# Antibody recognition of a CopG domain protein

The target is a ribbon-helix-helix protein CopG domain-containing protein from Cyanophyceae.

Target sequence: MAKNERQRVSIDLTGTDLREEITKIAEGEQRPLSAMMRLLLEEAVKTRKKVGDDFHIKKHLKSFLEKLIGGEQPSLIETVKVAEILDLDAEQLLKLRDSLTKQS

Starting antibody Fv, with heavy and light chains each numbered sequentially: VH: QVQLQQSGPEDVKPGASVKISCKASGYSITDYYYVQNWVKQSPGKGLEWLAHIDADDYTNYNPSLKSRATLTVDKSSSTVYLELRSLTSEDSSVYYCARLDIGLGRFDLGYWGQGTTVTVSS VL: DIVMTQTPSSLPVSLGDQASISCRSSQSLLLGYRHNYLEWYLQKPGQSPKLLIYKGSNRDSGVPDRFSGSGSGTDFTLKISRVEAEDLGIYYCFQTAYDPFTFGAGTKLELK

Folding the sequences together gives this model.
């Protein structure tokens, strides 16, 4: 309900090239200037929200990849967690793990 | 029906070893999506995760117990064993086995054994 | 080790009350943008722990809908909308995001 109400703010861009730069992007994408500003703000907020989680994601991924590169088999738990982090099918990632680390 | 049936109570002396068992039925302990766990509960101190073993025999131990504990599996009897060595009075606790489900969007201990009481007394 | 801090340690209630139990972790339990590796267990006197909530907010099969889990990252809450006698016991939160897995110290839900 509240998110559908009109929300307008003014932004002072004095001393920046932002209006001109965003106008060029908007023209290149054939979008109105206001729609382009909203899109870029949404992308920036999304990026800022993810900064805190990147360290933990890298830790899990780094451990998994280092084991594969070193010829050590990652555990079933490690593999399932990496599949969930990367939004992959766990069964397919388990098969890939097996093909790279287990003998046929 | 999934069941985890544990071995009976143990009374032991300090410095001794104990080996407790957990027999699994109603599922295969060789299934990739089920990991066998042990959890300790001391009177008045709550729950402590100890260790697990997966279908590839990969073991993971709580660092505080790694050197004194060994997990093994007898796949023919569907039984998981926890051996604890060099026991002290601080090891007097109830020990639970529990099954970790890691498949199909799960990650949880949905099934627990009845517990095994270990009493270490001089 | 991830420290799991539960509050309160004891929660006296009357039957029919709403109850709320807090669990905070020393690190985020959110992996992959949407998966919180946080569970809630109830242990009744003389029984093994029973799973209530997995992945932060999902009720296990057979758990009444008066139980709800919420929160994300480091702050989690278990709510009971109307406490019944069968709900009395000790509640534990449990994290499985990082080794070693760790429990909170527990919250005892008891009659006033």
């Amino acid at each position: 309900m509240a998110k559908n109400e009109r929300q307008r703010v003014s932004i002072d861009l004095t001393g920046t090239d932002l209006r001109e730069e965003i106008t060029k992007i908007a023209e290149g994408e054939q979008r109105p200037l206001s729609a382009m500003m909203r899109l870029l703000l949404e992308e920036a907020v999304k990026t800022r929200k993810k900064v805190g989680d990147d360290f933990h994601i890298k830790k899990h991924l780094k451990s998994f990849l280092e084991k594969l590169i070193g010829g050590e088999q990652p555990s079933l738990i490690e593999t399932v967690k990496v599949a969930e982090i990367l939004d992959l099918d766990a069964e397919q990632l388990l098969k890939l793990r097996d093909s790279l680390t287990k003998q046929s | 029906q999934v069941q985890l049936q544990q071995s009976g109570p143990e009374d032991v002396k300090p410095g001794a070893s104990v080996k407790i068992s957990c027999k699994a039925s109603g599922y295969s302990i060789t299934d990739y999506y089920y990991v066998q766990n042990w959890v300790k509960q001391s009177p008045g101190k709550g729950l402590e995760w100890l260790a697990h073993i997966d279908a590839d025999d990969y073991t993971n131990y709580n660092p505080s117990l790694k050197s004194r504990a060994t997990l093994t599996v007898d796949k023919s009897s569907s039984t998981v064993y926890l051996e604890l060595r060099s026991l002290t009075s601080e090891d007097s606790s109830v020990y639970y086995c529990a099954r970790l489900d890691i498949g199909l969007g799960r990650f949880d201990l949905g099934y627990w054994g009845q517990g095994t009481t270990v009493t270490v007394s001089s | 080790d991830i420290v799991m801090t539960q509050t309160p340690s004891s929660l006296p209630v009357s039957l029919g009350d709403q109850a709320s139990i807090s669990c905070r972790s020393s690190q985020s339990l959110l992996l992959g943008y949407r998966h919180n590796y946080l569970e809630w267990y109830l242990q009744k006197p003389g029984q093994s722990p029973k799973l209530l909530i997995y992945k932060g907010s999902n009720r296990d099969s057979g758990v009444p809908d008066r139980f709800s889990g919420s929160g994300s990252g480091t702050d989690f809450t278990l709510k009971i909308s109307r406490v019944e006698a069968e709900d009395l016991g000790i509640y534990y939160c449990f994290q499985t995001a990082y080794d070693p897995f760790t429990f909170g110290a527990g919250t005892k839900l008891e009659l006033k």

All structures and changes in binding described here are computed predictions, and none has been checked by experiment.

## Round 1: Light Ser28Thr

Light Ser28, in CDR-L1, only grazes the target's Asp53 and His56. Bearing the Ser28Thr substitution, the binder is predicted to bind with about the same strength. Threonine rests against target His56, but this small addition seems to count for little. The baseline, the best design so far, remains the starting antibody.

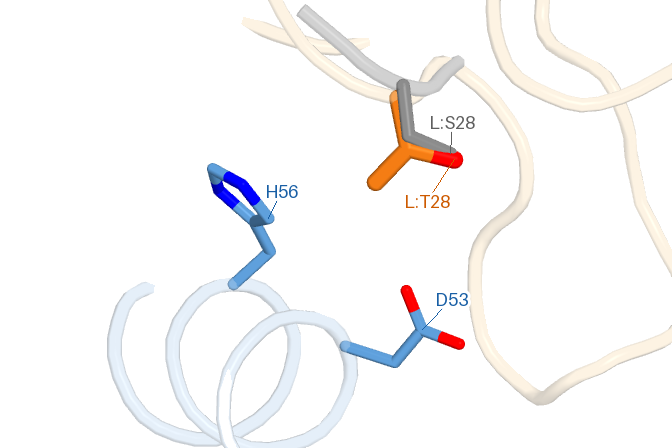
Light Ser28Thr near target Asp53 and His56, with the old side chain gray, the new one orange and target residues blue. Only one of the repeated predictions is pictured each time, with dashes for its possible hydrogen bonds; the text goes by what most predictions agree on, which may be fewer bonds.

## Round 2: Light Gly32Phe

Light Gly32, also in CDR-L1, makes glancing contact with target Ile57 and Ile85. With Gly32Phe, predicted binding weakens sharply. The complex cannot be modelled reliably, so there are no new contacts to interpret. The ring may simply be too large for the space, and glycine stays.

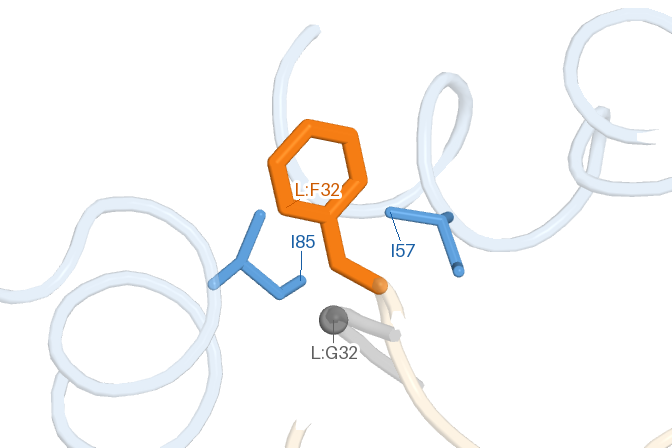
Light Gly32Phe with target Ile57 and Ile85.

## Round 3: Light Gly32Val

The same glycine, beside target Ile57 and Ile85, becomes valine. Predicted binding after Gly32Val is far worse than that of the baseline, again without a dependable pose. Since both hydrophobic replacements fare badly, the loop may need glycine's small size or its unusual backbone freedom. The edit is dropped.

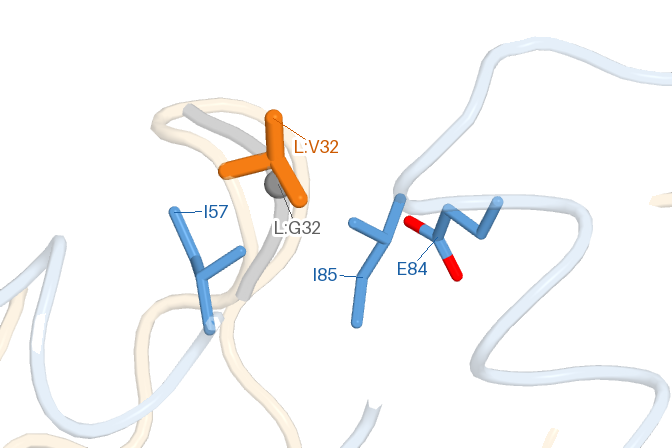
Light Gly32Val with target Ile57, Glu84 and Ile85.

## Round 4: Light Thr96Asp

Light Thr96, in CDR-L3, forms a backbone hydrogen bond to target Lys81. With Thr96Asp in place, the binder is expected to bind about as well as before. The bond survives, as it needs no particular side chain. Light Arg34 meets target Asp87, while light Gln27 and Ala97 lose contacts with target His56 and His60, respectively. The baseline stands.

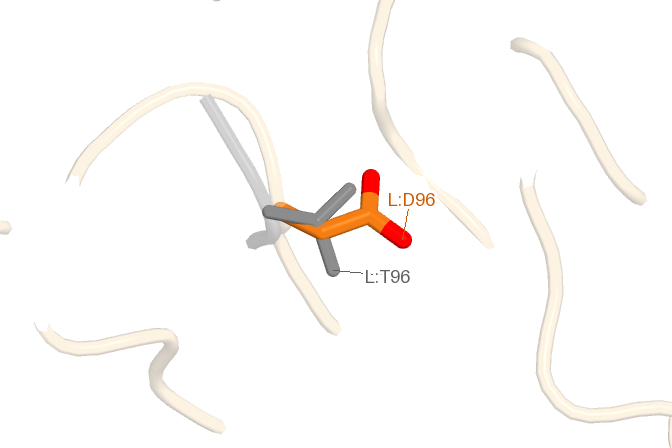
Light Thr96Asp, with no target residue close enough to be drawn.

## Round 5: Light Tyr98His

Light Tyr98, in CDR-L3, lies against target His56 and His60 and hydrogen-bonds to His56. Under Tyr98His, the interface is predicted to become stronger. Histidine keeps the contact with His56 but not the hydrogen bond. A smaller polar ring may fit more comfortably here, although the contacts do not explain the gain. This design becomes the baseline.

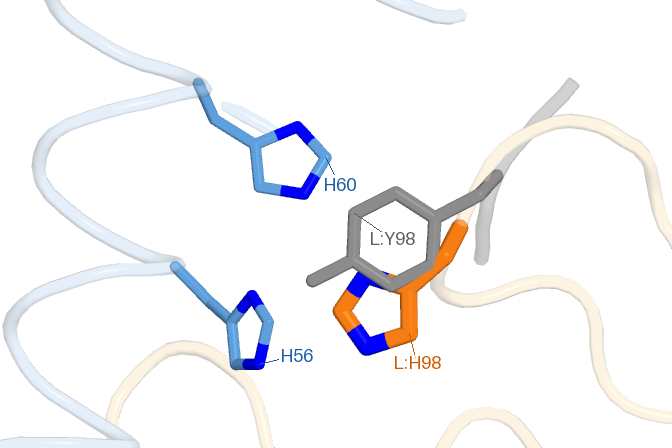
Light Tyr98His with target His56 and His60.

## Round 6: Heavy Tyr32Lys, light Tyr33Glu and light Arg34Gly

Heavy Tyr32, in CDR-H1, touches target Leu76 and Leu94 and hydrogen-bonds to Asp98 and Lys102. In CDR-L1, light Tyr33 touches target Ile57 and hydrogen-bonds to target Asp54, while light Arg34 forms a salt bridge with target Asp87. Bearing Tyr32Lys, Tyr33Glu and Arg34Gly, the binder is predicted to bind more strongly.

Heavy Lys32 keeps both leucine contacts and forms a salt bridge with target Glu91, which also gains a hydrogen bond from heavy Tyr33. Lysine plausibly suits this spot because its hydrocarbon stem can cover leucines while its charged tip reaches an acid. Light Glu33 and Gly34 make no lasting target contact. No edit can be credited alone, and all three enter the baseline.

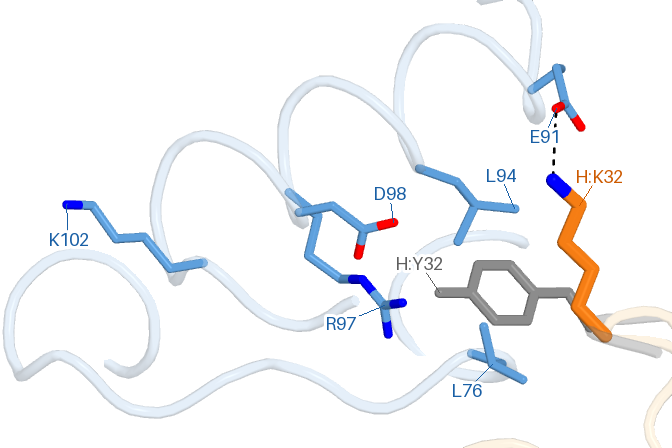
Heavy Tyr32Lys with target Leu76, Glu91, Leu94, Arg97, Asp98 and Lys102.

## Round 7: Light His35Asn

Light His35, in CDR-L1, rests against target Glu84. With His35Asn, predicted binding holds steady. Asparagine only skims the glutamate, perhaps at little cost because light Tyr37 and Lys55 also engage it. The baseline keeps histidine.

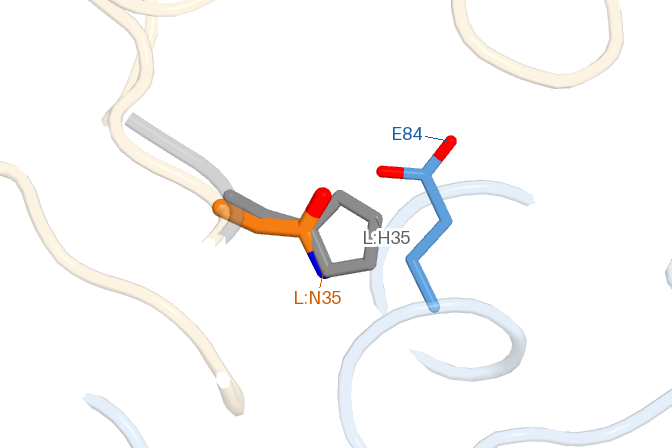
Light His35Asn with target Glu84.

## Round 8: Light Thr96Gly

This edit strips the side chain from light Thr96, whose backbone bonds to target Lys81. Predicted binding after Thr96Gly is on par with that of the baseline. The bond persists, and light Leu30 picks up a contact with target Asp53. The threonine side chain appears dispensable, but removing it brings no advantage, so it stays.

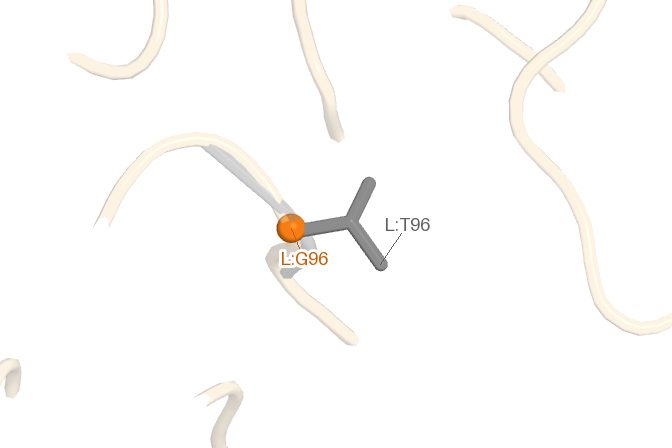
Light Thr96Gly, with no target residue near enough to show.

## Round 9: Heavy Tyr33Gln

Heavy Tyr33, in CDR-H1, hydrogen-bonds to target Glu91 and leans on Leu94. With Tyr33Gln in place, the binder is expected to bind far worse. Glutamine finds no stable partner. Neighbouring heavy Lys32 loses target Glu91 and Leu94, pairing instead with Asp98 near the like charge of Arg97, and heavy Ile102 loses target Ile77. The tyrosine probably helps seat this whole region, and it is retained.

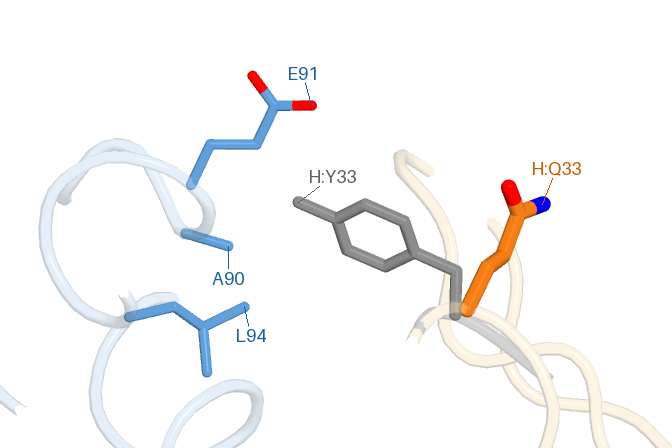
Heavy Tyr33Gln with target Ala90, Glu91 and Leu94.

## Round 10: Heavy Ile102Thr

Heavy Ile102, in CDR-H3, sits against the target's helical Leu76, Ile77 and Val80. Under Ile102Thr, the interface is predicted to become much weaker. The pose shifts: threonine touches target Phe55 and hydrogen-bonds to His56, while heavy Lys32 and Tyr33 lose their leucine contacts. A smaller, polar side chain apparently cannot anchor the antibody on the hydrophobic patch. Isoleucine stays.

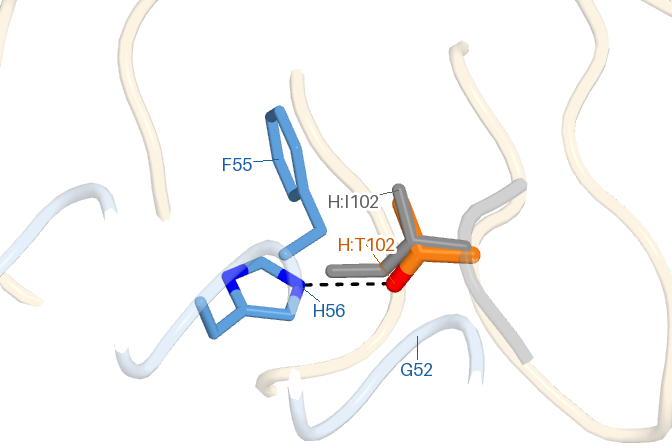
Heavy Ile102Thr with target Gly52, Phe55 and His56, the old binder superposed on the new pose.

## Round 11: Light Thr96Ser

Light Thr96, bonded through its backbone to target Lys81, now loses just a methyl group. Bearing the Thr96Ser substitution, the binder is predicted to bind with essentially unchanged strength. The backbone bond holds, though heavy Tyr58 loses its hydrogen bond to target Lys67. Aspartate, glycine and serine together suggest that the main chain is what matters here. The baseline is unchanged.

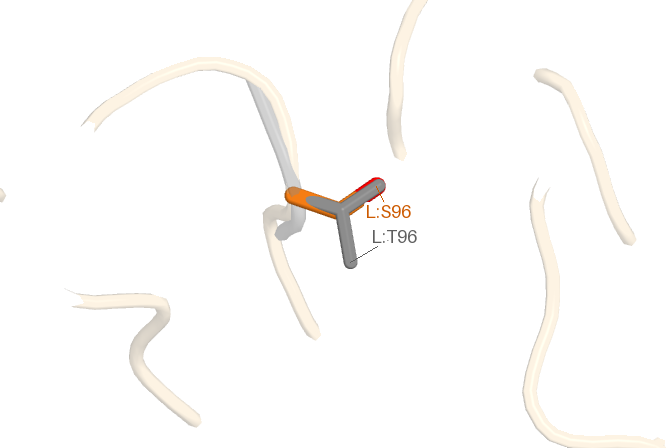
Light Thr96Ser, with no target residue within drawing range.

## Round 12: Light Phe101Tyr

Light Phe101, in CDR-L3, just brushes target Lys81. With Phe101Tyr, predicted binding stays about level. Tyrosine grazes target Ile77 and Lys81, and its hydroxyl finds no bond to the target. Heavy Asp54 and Tyr58 lose hydrogen bonds and heavy Leu100 loses target Ile77, at no evident net cost. The edit is not kept.

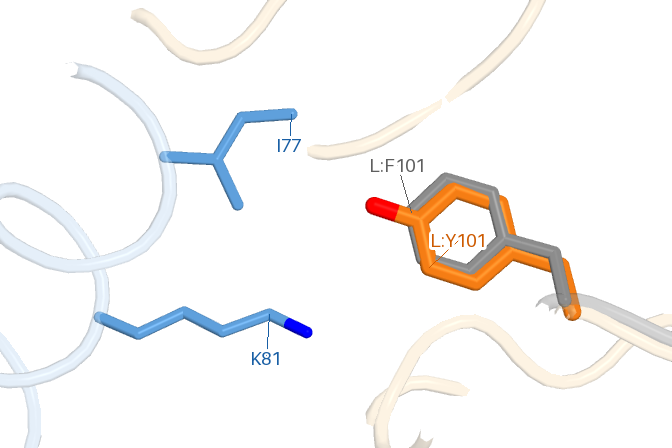
Light Phe101Tyr with target Ile77 and Lys81.

## Round 13: Light Ser28Trp

In the current baseline, light Ser28 hydrogen-bonds to target Asp53. Predicted binding after Ser28Trp is comparable to that of the baseline. Tryptophan lies against Asp53 instead of bonding to it. Tolerance of so large a ring suggests an open position at the rim of the interface. Serine remains.

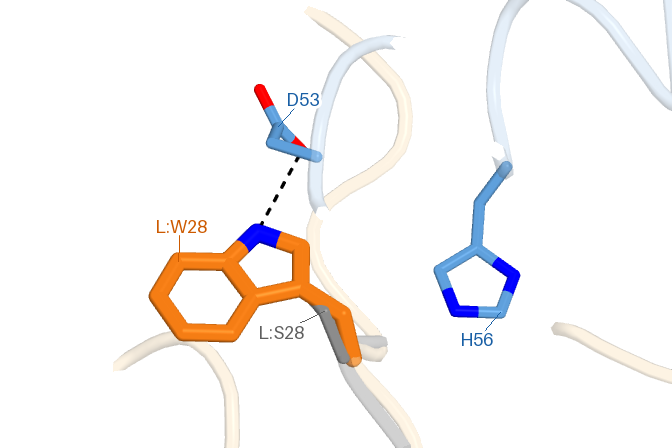
Light Ser28Trp with target Asp53 and His56.

## Round 14: Heavy Val35Phe

Heavy Val35, in CDR-H1, contacts target Ile77. With Val35Phe in place, the binder is expected to bind much worse. The ring reaches both Leu76 and Ile77, but heavy His52 loses target Ile77, heavy Lys32 loses target Leu94, and heavy Asp54 loses its bond to the target's Leu76 backbone. A new contact between light Leu31 and target Lys81 does not compensate. The extra bulk probably crowds a close-fitting pocket, and valine stays.

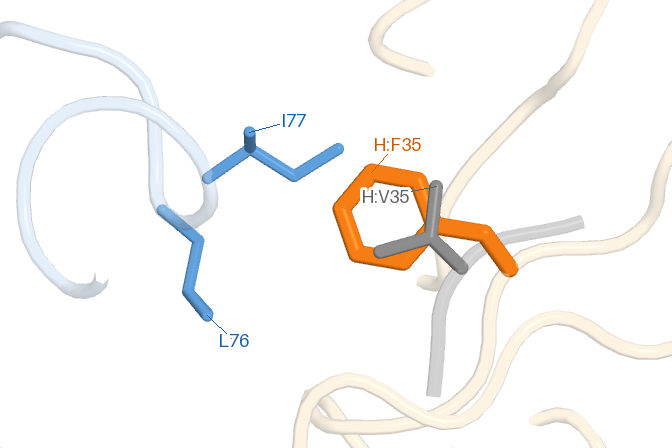
Heavy Val35Phe with target Leu76 and Ile77.

## Round 15: Light Leu31Phe

Light Leu31, in CDR-L1, touches target His60 and Ile85. Under Leu31Phe, the interface is predicted to be neither stronger nor weaker. Phenylalanine additionally reaches target His56 and Lys81, and the light Leu30 backbone bonds to His56. Hydrogen bonds from heavy Asp54, heavy Tyr58 and light Gln27 disappear, possibly cancelling these gains. The baseline keeps leucine.

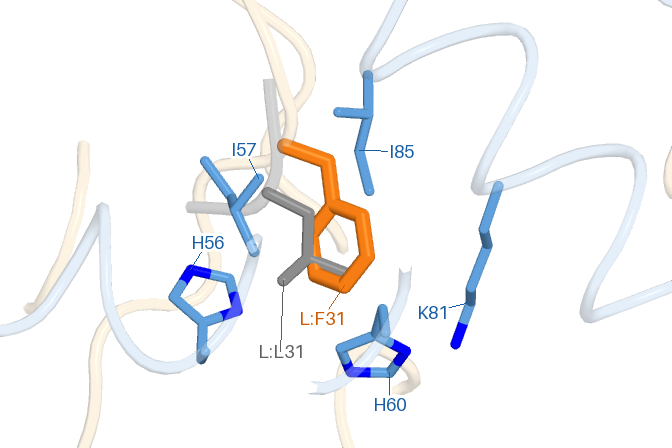
Light Leu31Phe with target His56, Ile57, His60, Lys81 and Ile85.

## Round 16: Heavy Tyr33Phe, Asp56Phe and Phe107Tyr

Heavy Tyr33 engages target Glu91 and Leu94. Heavy Asp56, in CDR-H2, touches target Leu76 and forms a salt bridge with Arg97, while heavy Phe107, in CDR-H3, lies against target Ile77 and Lys81. Bearing Tyr33Phe, Asp56Phe and Phe107Tyr, the binder is predicted to bind far less strongly.

No trustworthy pose emerges. The edits remove the hydroxyl that bonds to Glu91, remove the charge that pairs with Arg97, and add a polar group to a ring beside Ile77. Any of these could be responsible, and none is carried forward.

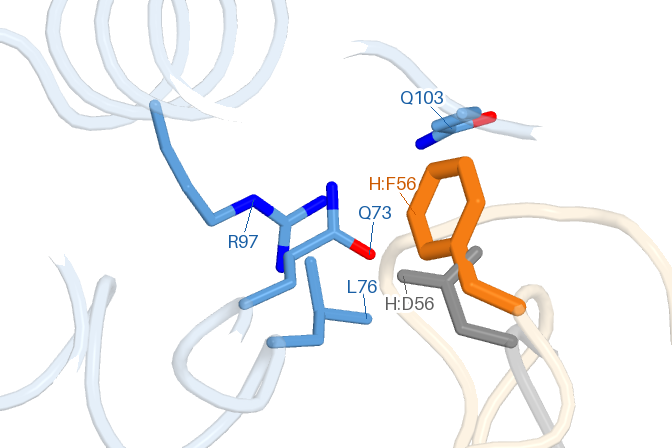
Heavy Asp56Phe with target Gln73, Leu76, Arg97 and Gln103.

## Round 17: Light Ser28Asn

Light Ser28, hydrogen-bonded to target Asp53, becomes asparagine. With Ser28Asn, predicted binding improves. Asparagine rests against target His56, the light Leu30 backbone bonds to His56, light Leu31 reaches target Lys81, and light His35 bonds to target Glu84. Light Gln27 lets go of His56, and heavy Asp54 loses its bond to the target's Leu76 backbone.

Threonine also reached His56, on an earlier baseline and without benefit, so that contact alone is an unlikely explanation. Asparagine may instead help CDR-L1 settle against the target. The edit joins the baseline.

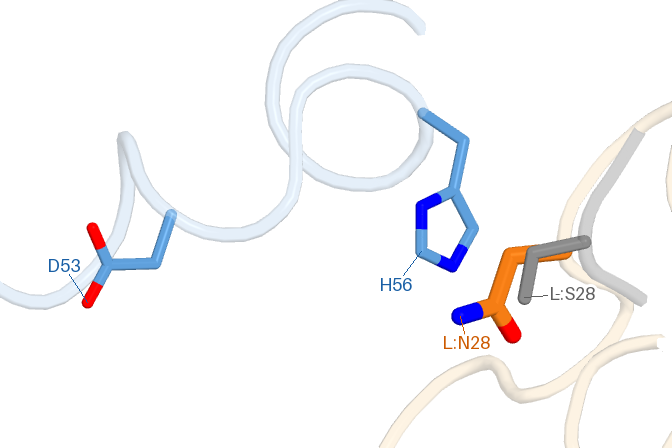
Light Ser28Asn with target Asp53 and His56.

## The resulting design

The best design carries heavy Tyr32Lys and light Ser28Asn, Tyr33Glu, Arg34Gly and Tyr98His. It is predicted to bind far better than the starting antibody, with moderate confidence in the modelled interface.

Final sequence: VH: QVQLQQSGPEDVKPGASVKISCKASGYSITDKYYVQNWVKQSPGKGLEWLAHIDADDYTNYNPSLKSRATLTVDKSSSTVYLELRSLTSEDSSVYYCARLDIGLGRFDLGYWGQGTTVTVSS VL: DIVMTQTPSSLPVSLGDQASISCRSSQNLLLGEGHNYLEWYLQKPGQSPKLLIYKGSNRDSGVPDRFSGSGSGTDFTLKISRVEAEDLGIYYCFQTAHDPFTFGAGTKLELK

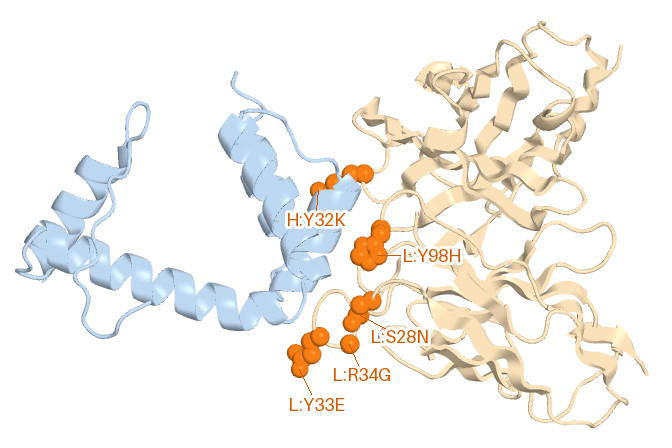
The whole final complex, with the target pale blue, the binder pale orange and side chains that differ from the start as orange spheres.

## What the target asks of a binder

The predictions favor a snug hydrophobic fit around target Leu76, Ile77 and Val80, with isoleucine at heavy 102 and compact valine at heavy 35, accompanied by heavy His52, Leu100 and Phe107. Beside this patch, they favor side chains that combine a nonpolar body with a polar tip: heavy Tyr33 and Lys32 both cover target Leu94 and reach Glu91, though the lysine was never tested alone. Heavy Asp56 supplies the opposite charge to target Arg97.

On the light chain, the favored designs meet target Glu84 with Tyr37 and Lys55, and target Lys81 with backbone bonds from positions 96 and 97. Near target His56 and His60, modest polar residues do best, namely light Asn28 and His98. Light positions 31, 35, 96 and 101 tolerate the replacements tried without predicted gain.

The predictions argue against bulky or branched side chains at light Gly32, a large ring at heavy 35, a small polar residue at heavy 102, glutamine at heavy 33, and the combined aromatic edits at heavy 33, 56 and 107.